# Side-chain substitutions in a minibinder against a SPOR domain-containing protein

A glutamate on a β-strand, accompanied by an aspartate, a phenylalanine and a spread of leucines, marks the site studied here. The target is a SPOR domain-containing protein from Geobacteraceae, and the sequence shown may be a single domain of it.

Target sequence: MTACGDGDGSANLPGTQRQYEWVALEQLLLPTPLPENGKYAILVGEFAVVEGANNLHLQVTALGLLSSIIPVVDKDGQHSFFVSAGSFESLDEAREHRLPISRDLRINDPLSIILLPPEN

Starting minibinder, 74 residues: SYSERAEILAKVIRKYGKKGEKGRKKALKEALSKGIPPEIAEEFAEKVEKRPKNNPLSDRQAFLRAYNFLLLNQ

Structure prediction before any mutation:
């Protein structure tokens, strides 16, 4: 058998594709009707690799907000890492925080609201 | 449905964003041609015009922005 070292360039690292529980983008959409115990967050960034998300994640936590780096896969199979800010109990609460968060992070684009995936 | 309309609008955001009033006019025309109701298309075109020039959107970000717009402005 010759498959000992996989030289095919898949990075080989446990921390790449297999370490993350990838979330389908559709799972982050605001459903109709909204779930009874849903948690909502503001999407503040997206990065191609997890290392790119770390700085923004820390900036969000420095503001005193909960933050997650969410591994996401879209319908075309593209992978990225979302950075969320906050964990709000209602859509209205999340809406109220969009402008303050965008101001504090100096983000000029309108921020999207996502449904946080349930904790394991 | 919201997802189908969001895909249409997301393509418009990516194609005509950063083009100012000219981009707003093109975004409105395309949204109307794809069956978006006029009052929704007008609001959408206004938001496309305000998009910052140096902040490119990914397919996912454009889709989420369009989806939020449709759901929250209904």

All structures are computed, and every effect on binding is a prediction from those models rather than a measurement.

The binder meets the target through its fourth helix and the preceding loop. Each variant is compared with the parent sequence, the best design up to that point, and substitutions always refer to the binder.

## 1. E7Y

E7Y scores level with the parent sequence. Binder Glu7, in the first helix, only grazes target Lys75. Tyrosine packs against that lysine, but the added contact brings no evident benefit and is not kept.

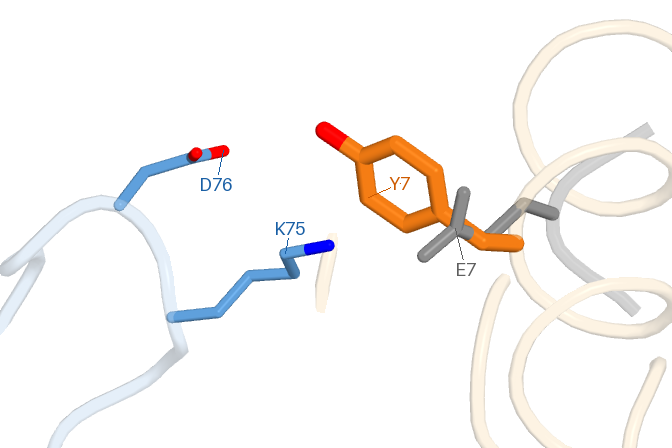
E7Y near target Lys75 and Asp76, with the old side chain in gray, the new one in orange and target residues in blue. Throughout, dashed lines are the polar contacts of just the one model drawn; the text counts only contacts that most of the models share.

## 2. R60Q

R60Q is predicted to be severely damaging, and no reliable complex emerges. In the parent sequence, Arg60 of the fourth helix forms salt bridges with target Glu46 and Asp74 while lying against Leu25 and Phe82. Glutamine is shorter and neutral, so it probably cannot satisfy this acidic pair. Arginine stays.

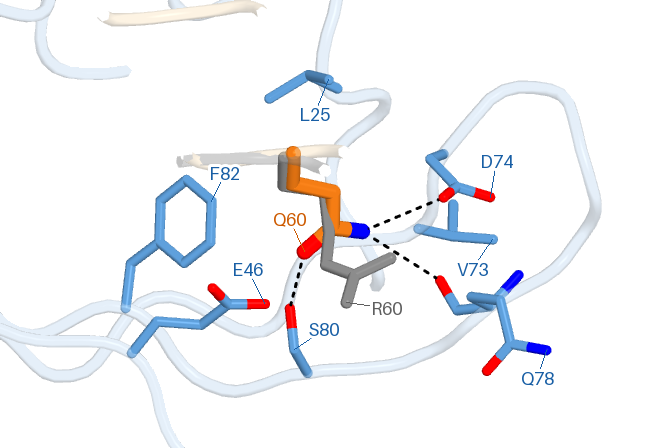
R60Q with target Leu25, Glu46, Asp74 and Phe82.

## 3. L72F

With L72F, predicted affinity increases. Binder Leu72, near the end of the fourth helix, touches only target Leu91. Phenylalanine keeps that contact and reaches Leu30, Arg95 and Ile113, suggesting that the ring fills a largely nonpolar space that leucine leaves open. This variant becomes the parent sequence.

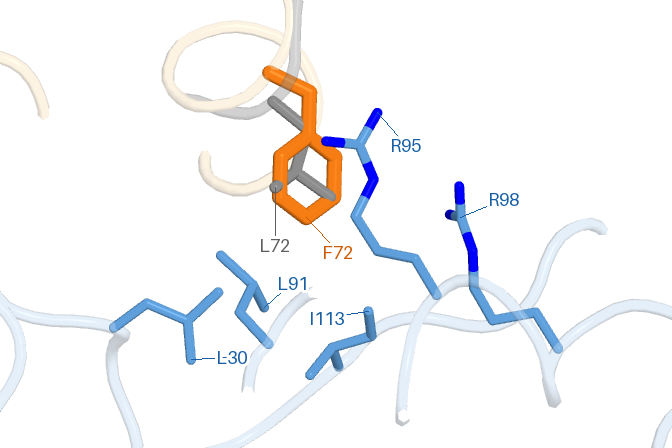
L72F among target Leu30, Leu91, Arg95 and Ile113.

## 4. L64K

L64K scores far below the parent sequence, and its placement on the target is uncertain. Binder Leu64 sits midway along the fourth helix, against target Leu25, Phe82 and Ile114. Burying a charged amine among these hydrophobic side chains is likely to be costly, and the substitution is dropped.

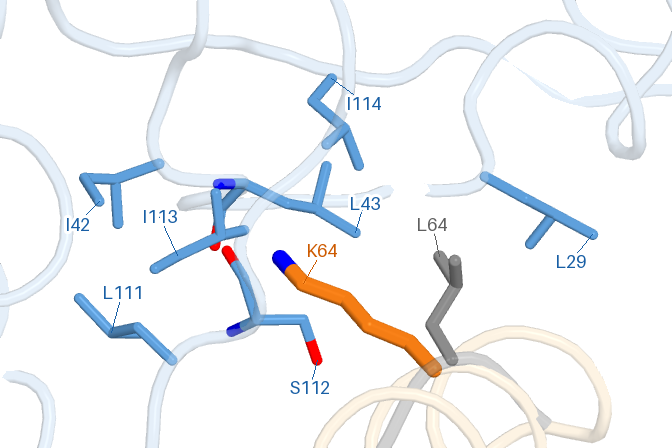
L64K overlaid on the parent's pose, near target Leu29, Leu43 and Ile114.

## 5. L64Y

Predicted affinity decreases sharply with L64Y, again without a dependable binding mode. Tyrosine offers plenty of nonpolar surface, but its rigid ring and hydroxyl may not fit where leucine nestles against target Leu25, Phe82 and Ile114. Together with the lysine result, this suggests a preference for a compact, nonpolar side chain. Leu64 remains.

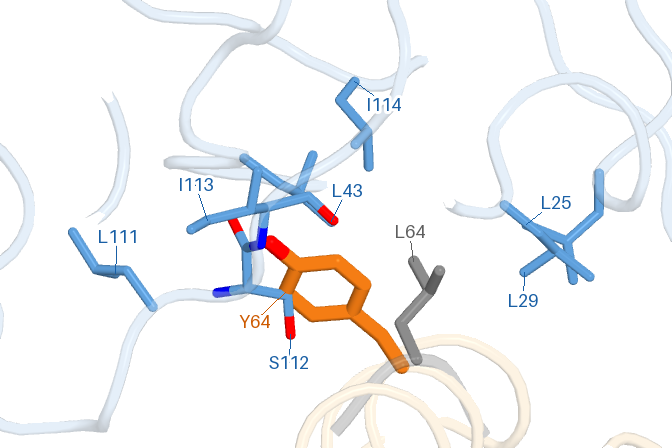
L64Y overlaid on the parent's pose, near target Leu25, Leu43 and Ile114.

## 6. R65K

R65K is predicted to be advantageous. Binder Arg65, which pairs with target Asp109 in the starting model, only packs against Pro110 in the current parent sequence. Lysine forms a salt bridge with Asp109 and hydrogen-bonds to the Pro110 backbone. In the binder's loop, Arg51 also gains a salt bridge with Asp109, and Pro52 meets target Asn108. The benefit may come from a better fit between the two loops, and lysine is carried forward.

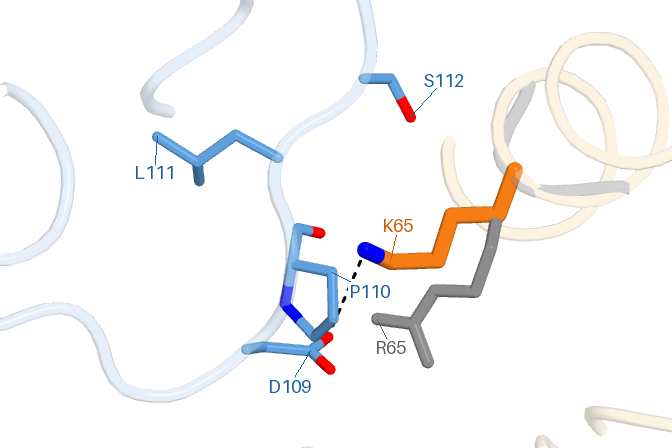
R65K beside target Asp109, Pro110 and Ser112.

## 7. N55Y/Q61H/Y67V

N55Y/Q61H/Y67V scores far below the parent sequence and yields no trustworthy pose. Before the change, binder Asn55 brushes target Asp109, Gln61 rests on target Glu46, and Tyr67 packs against target Leu29 while hydrogen-bonding to the Leu30 backbone. Valine has neither the reach nor the donor group of tyrosine, which is a plausible cause, but the three effects cannot be separated. None of the substitutions is kept.

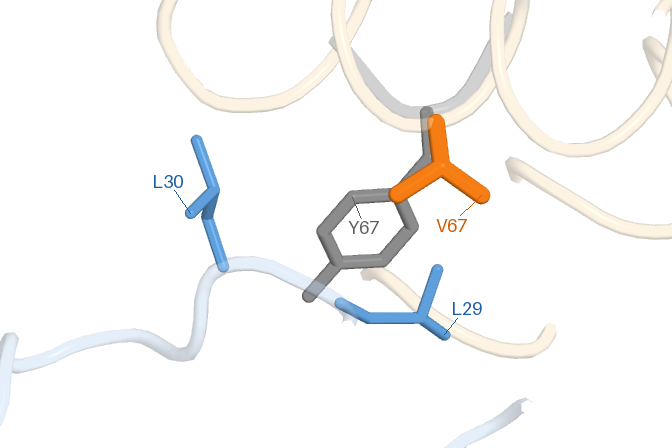
Y67V beside target Leu29 and Leu30.

## 8. K19E/Q61L/K65Q/L71Y

Predicted affinity increases with K19E/Q61L/K65Q/L71Y. Binder Leu71 touches only target Leu30, whereas tyrosine also packs against Pro31 and Leu91 and hydrogen-bonds to the Pro31 backbone. Binder Leu61 keeps the contact with target Glu46 and adds Leu43. Gln65 gives up the salt bridge with target Asp109 but preserves the bond to the Pro110 backbone, while position 19 stays off the interface.

Elsewhere, binder Pro52 leaves Asp109 and Arg60 no longer packs against Glu46. Broader nonpolar coverage may outweigh these losses, though no single substitution can be credited. All four enter the parent sequence.

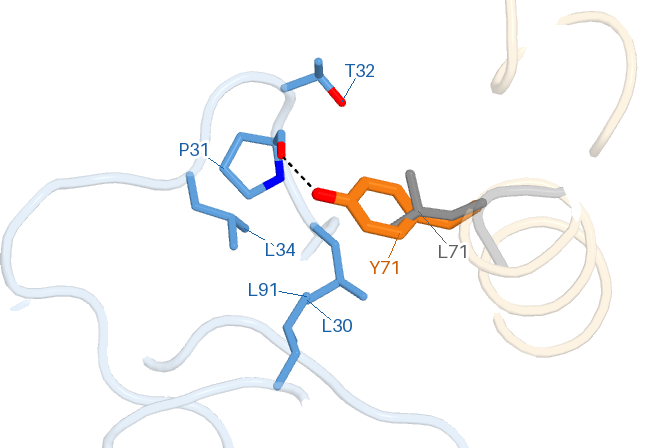
L71Y with target Leu30, Pro31 and Leu91.

## 9. N55S

N55S is predicted to be tolerated. In the binder's loop, Asn55 now both packs against target Asp109 and hydrogen-bonds to it. The smaller serine keeps only the hydrogen bond, which may be sufficient, and binder Glu7 settles against target Lys75. With no net gain, asparagine stays.

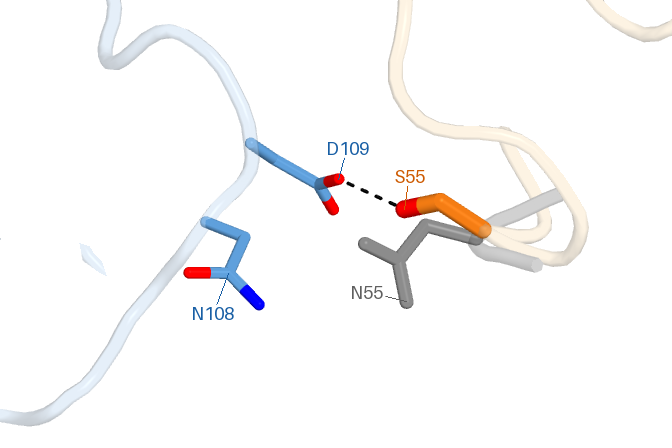
N55S next to target Asn108 and Asp109.

## 10. E7K

E7K leaves predicted affinity essentially unchanged. Like glutamate, lysine makes only glancing contact with target Lys75. Reversing the charge might be expected to cause repulsion, so the flat result suggests that the two side chains interact little. The parent sequence stands.

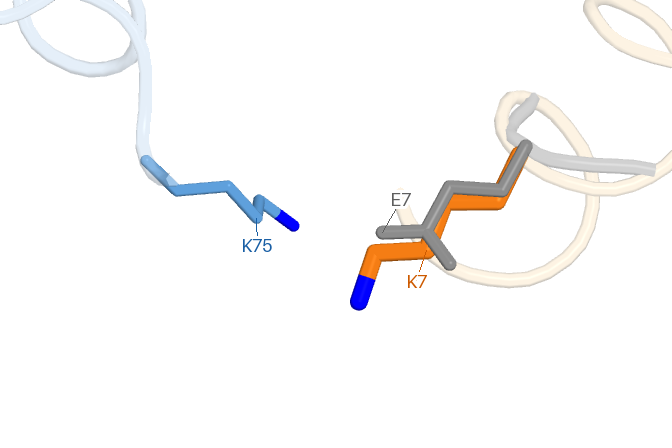
E7K near target Lys75.

## 11. F63I/Q65L/Y67W

F63I/Q65L/Y67W scores about the same as the parent sequence. Binder Ile63 holds target Leu25 but loses Leu29, and Leu65 trades the bond to the target's Pro110 backbone for a faint contact with Ser112. Tryptophan, another aromatic donor, reproduces the packing of Tyr67 on target Leu29 and Leu30 and its bond to the Leu30 backbone. Binder Tyr71 shifts its packing from target Pro31 to Leu34. Small gains and losses could be cancelling, and the set is not adopted.

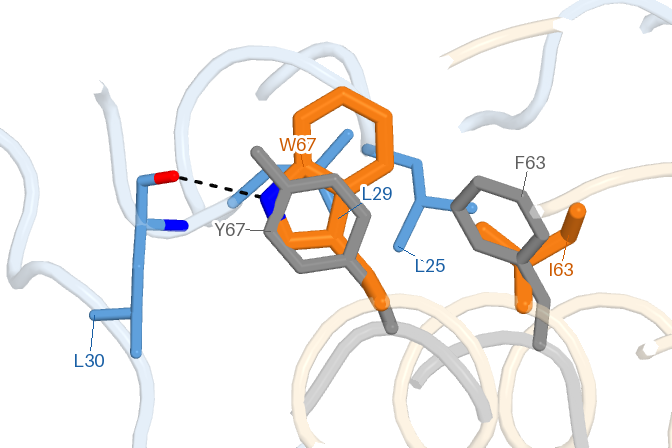
Y67W and F63I against target Leu25, Leu29 and Leu30.

## 12. F63Y

F63Y makes no appreciable difference to predicted affinity. Binder Phe63 spans target Leu25 and Leu29, while tyrosine contacts only Leu29 and gains no hydrogen bond to the target. Touching both leucines appears to be optional here. Phenylalanine is retained.

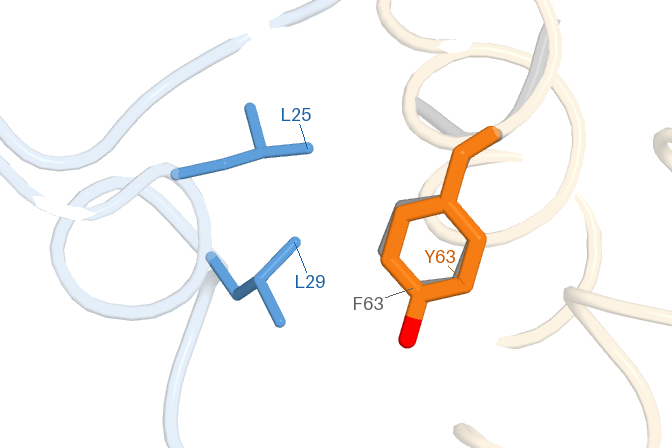
F63Y beside target Leu25 and Leu29.

## 13. Y71E

Y71E is predicted to be damaging. Binder Tyr71 covers target Leu30, Pro31 and Leu91 and bonds to the Pro31 backbone, but glutamate merely skims Leu30 and Thr32. One turn away, binder Tyr67 also loses its packing and hydrogen bond to Leu30. A carboxylate seems ill suited to this nonpolar patch and may loosen the neighboring contacts, so tyrosine stays.

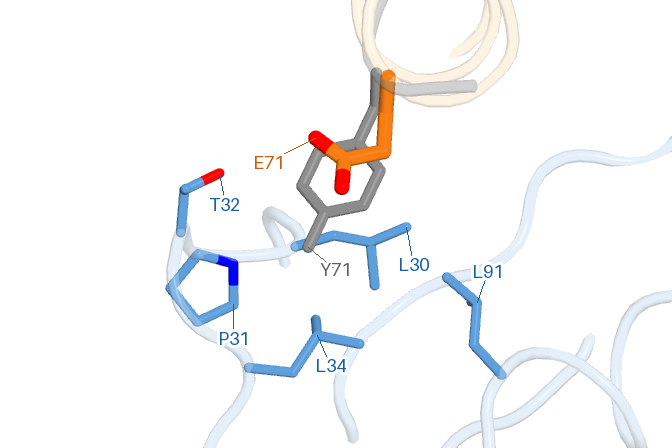
Y71E with target Leu30, Pro31, Thr32 and Leu91.

## 14. Y2L/K18G/K47I

Y2L/K18G/K47I scores above the parent sequence. Binder Tyr2, in the first helix, has only a marginal contact with target Thr32, and leucine has no persistent one. Position 18 in a loop and position 47 in the third helix make no lasting target contact before or after. The contacts do not explain the gain, which might reflect an effect on the binder's own fold. All three substitutions are carried forward.

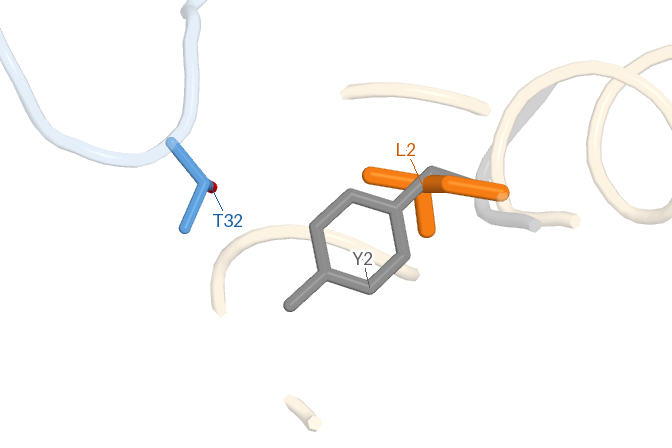
Y2L near target Thr32.

## 15. R51E/R60K/Y67F/Y71V

With R51E/R60K/Y67F/Y71V, predicted affinity decreases. Binder Glu51 loses the salt bridge from arginine to target Asp109. Phe67 still packs against target Leu29 and Leu30 but lacks the hydroxyl that bonds to the backbone, and Val71 keeps Leu30 while losing both its packing and its hydrogen bond to Pro31.

Binder Lys60 preserves the salt bridges with target Glu46 and Asp74 and the bond to Ser80, and adds contacts with Val72, Val73 and the Gln78 backbone. The losses at the other three positions therefore look like the likelier cause, although none is isolated. The variant is set aside.

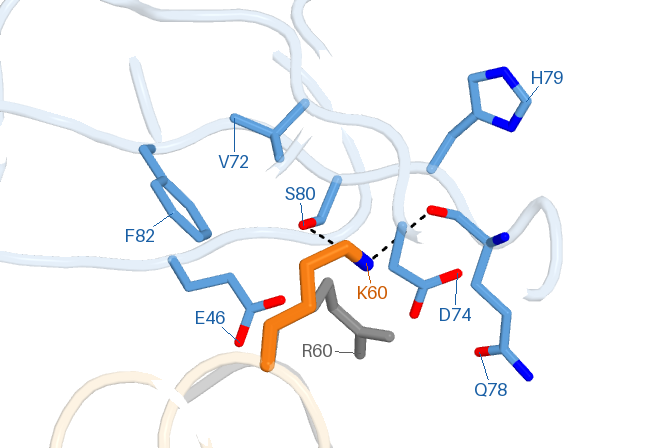
R60K among target Glu46, Val72, Asp74, Gln78, Ser80 and Phe82.

## 16. E7D

E7D scores on a par with the parent sequence. Aspartate keeps the charge on a shorter side chain and, like glutamate, hardly reaches target Lys75. Binder Phe63 loses contact with target Leu25 at no apparent cost. Glu7 remains.

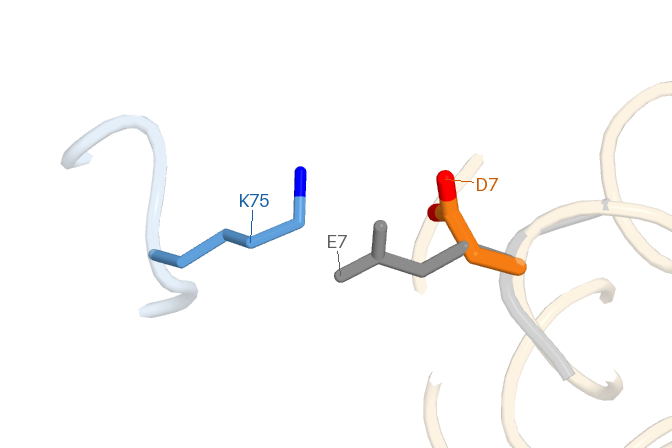
E7D near target Lys75.

## 17. E7Q

E7Q is predicted to be neutral. Glutamine removes the charge and leaves the same slight contact with target Lys75. Acidic, basic, amide and aromatic side chains all behave alike at this position, which suggests that it is peripheral. The substitution is not kept.

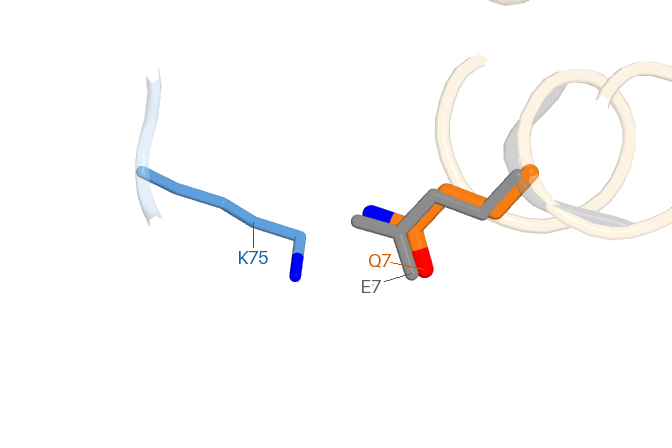
E7Q near target Lys75.

## 18. Q65F

Predicted affinity holds steady with Q65F. Binder Gln65 hydrogen-bonds to the backbone of target Pro110. Phenylalanine instead packs against that proline, and its own backbone bonds to target Ser112, while binder Arg60 loses its bond to target Ser80. Nonpolar packing seems able to stand in for the polar contact without improving on it, so glutamine stays.

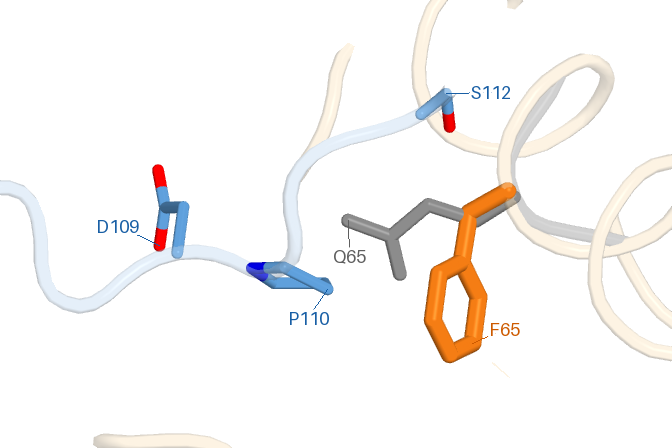
Q65F beside target Asp109, Pro110 and Ser112.

## 19. Y71F

Y71F is predicted to be tolerated, with no gain. Binder Tyr71 packs against target Leu30 and Pro31 and bonds to the Pro31 backbone, whereas phenylalanine lies against Leu30 and Leu91. Set beside the glutamate result, this suggests that the ring matters more than the hydroxyl. Tyrosine is retained.

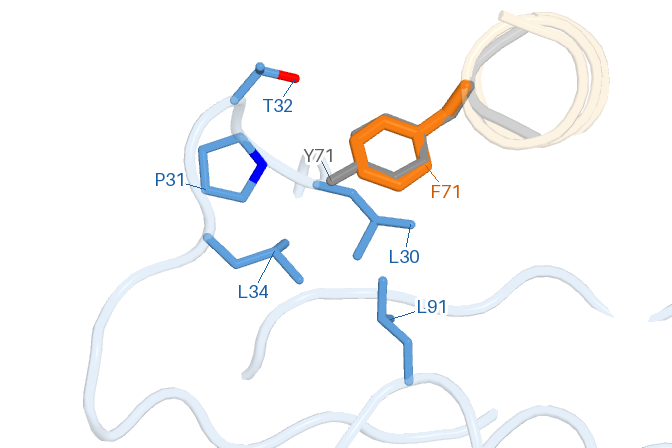
Y71F with target Leu30, Pro31 and Leu91.

## The resulting design

The best design is variant 14, which differs from the start by Y2L/K18G/K19E/K47I/Q61L/R65Q/L71Y/L72F. It scores far above the starting minibinder, and its interface is predicted with confidence.

Final sequence: SLSERAEILAKVIRKYGGEGEKGRKKALKEALSKGIPPEIAEEFAEIVEKRPKNNPLSDRLAFLQAYNFLYFNQ

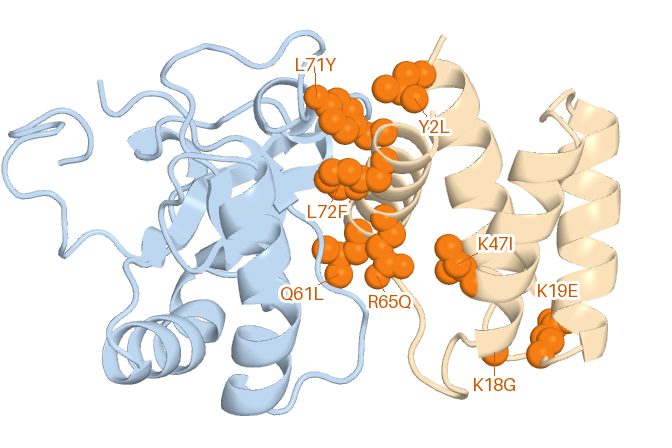
The final complex, with the target in pale blue, the binder in pale orange and side chains that differ from the start as orange spheres.

## What this target wants from a binder

The predictions favor a helix with a long, positively charged side chain at position 60, facing target Glu46 and Asp74, and a compact hydrophobe at position 64, against target Leu25, Phe82 and Ile114. Arginine and leucine fill these roles. Lysine at 60 keeps the salt bridges but appears only in a lower-scoring combination.

Farther along the helix, aromatic side chains are favored: phenylalanine at 72 against target Leu30, Leu91, Arg95 and Ile113, and tyrosine or phenylalanine at 71 over Leu30. Position 67 appears to suit an aromatic donor, tyrosine or perhaps tryptophan, that bonds to the target's Leu30 backbone.

Supporting contacts in the final model, whose individual value is less certain, run from binder Arg51 and Asn55 to target Asp109, Ser58 to Glu46, Leu61 to Leu43 and Glu46, and Asn68 to the Ile113 backbone. Binder positions 55, 63 and 65 allow some variation, and position 7 shows no preference.

The predictions argue most strongly against glutamine at 60 and against lysine or tyrosine at 64. They also disfavor glutamate at 71, in the target's leucine-rich patch.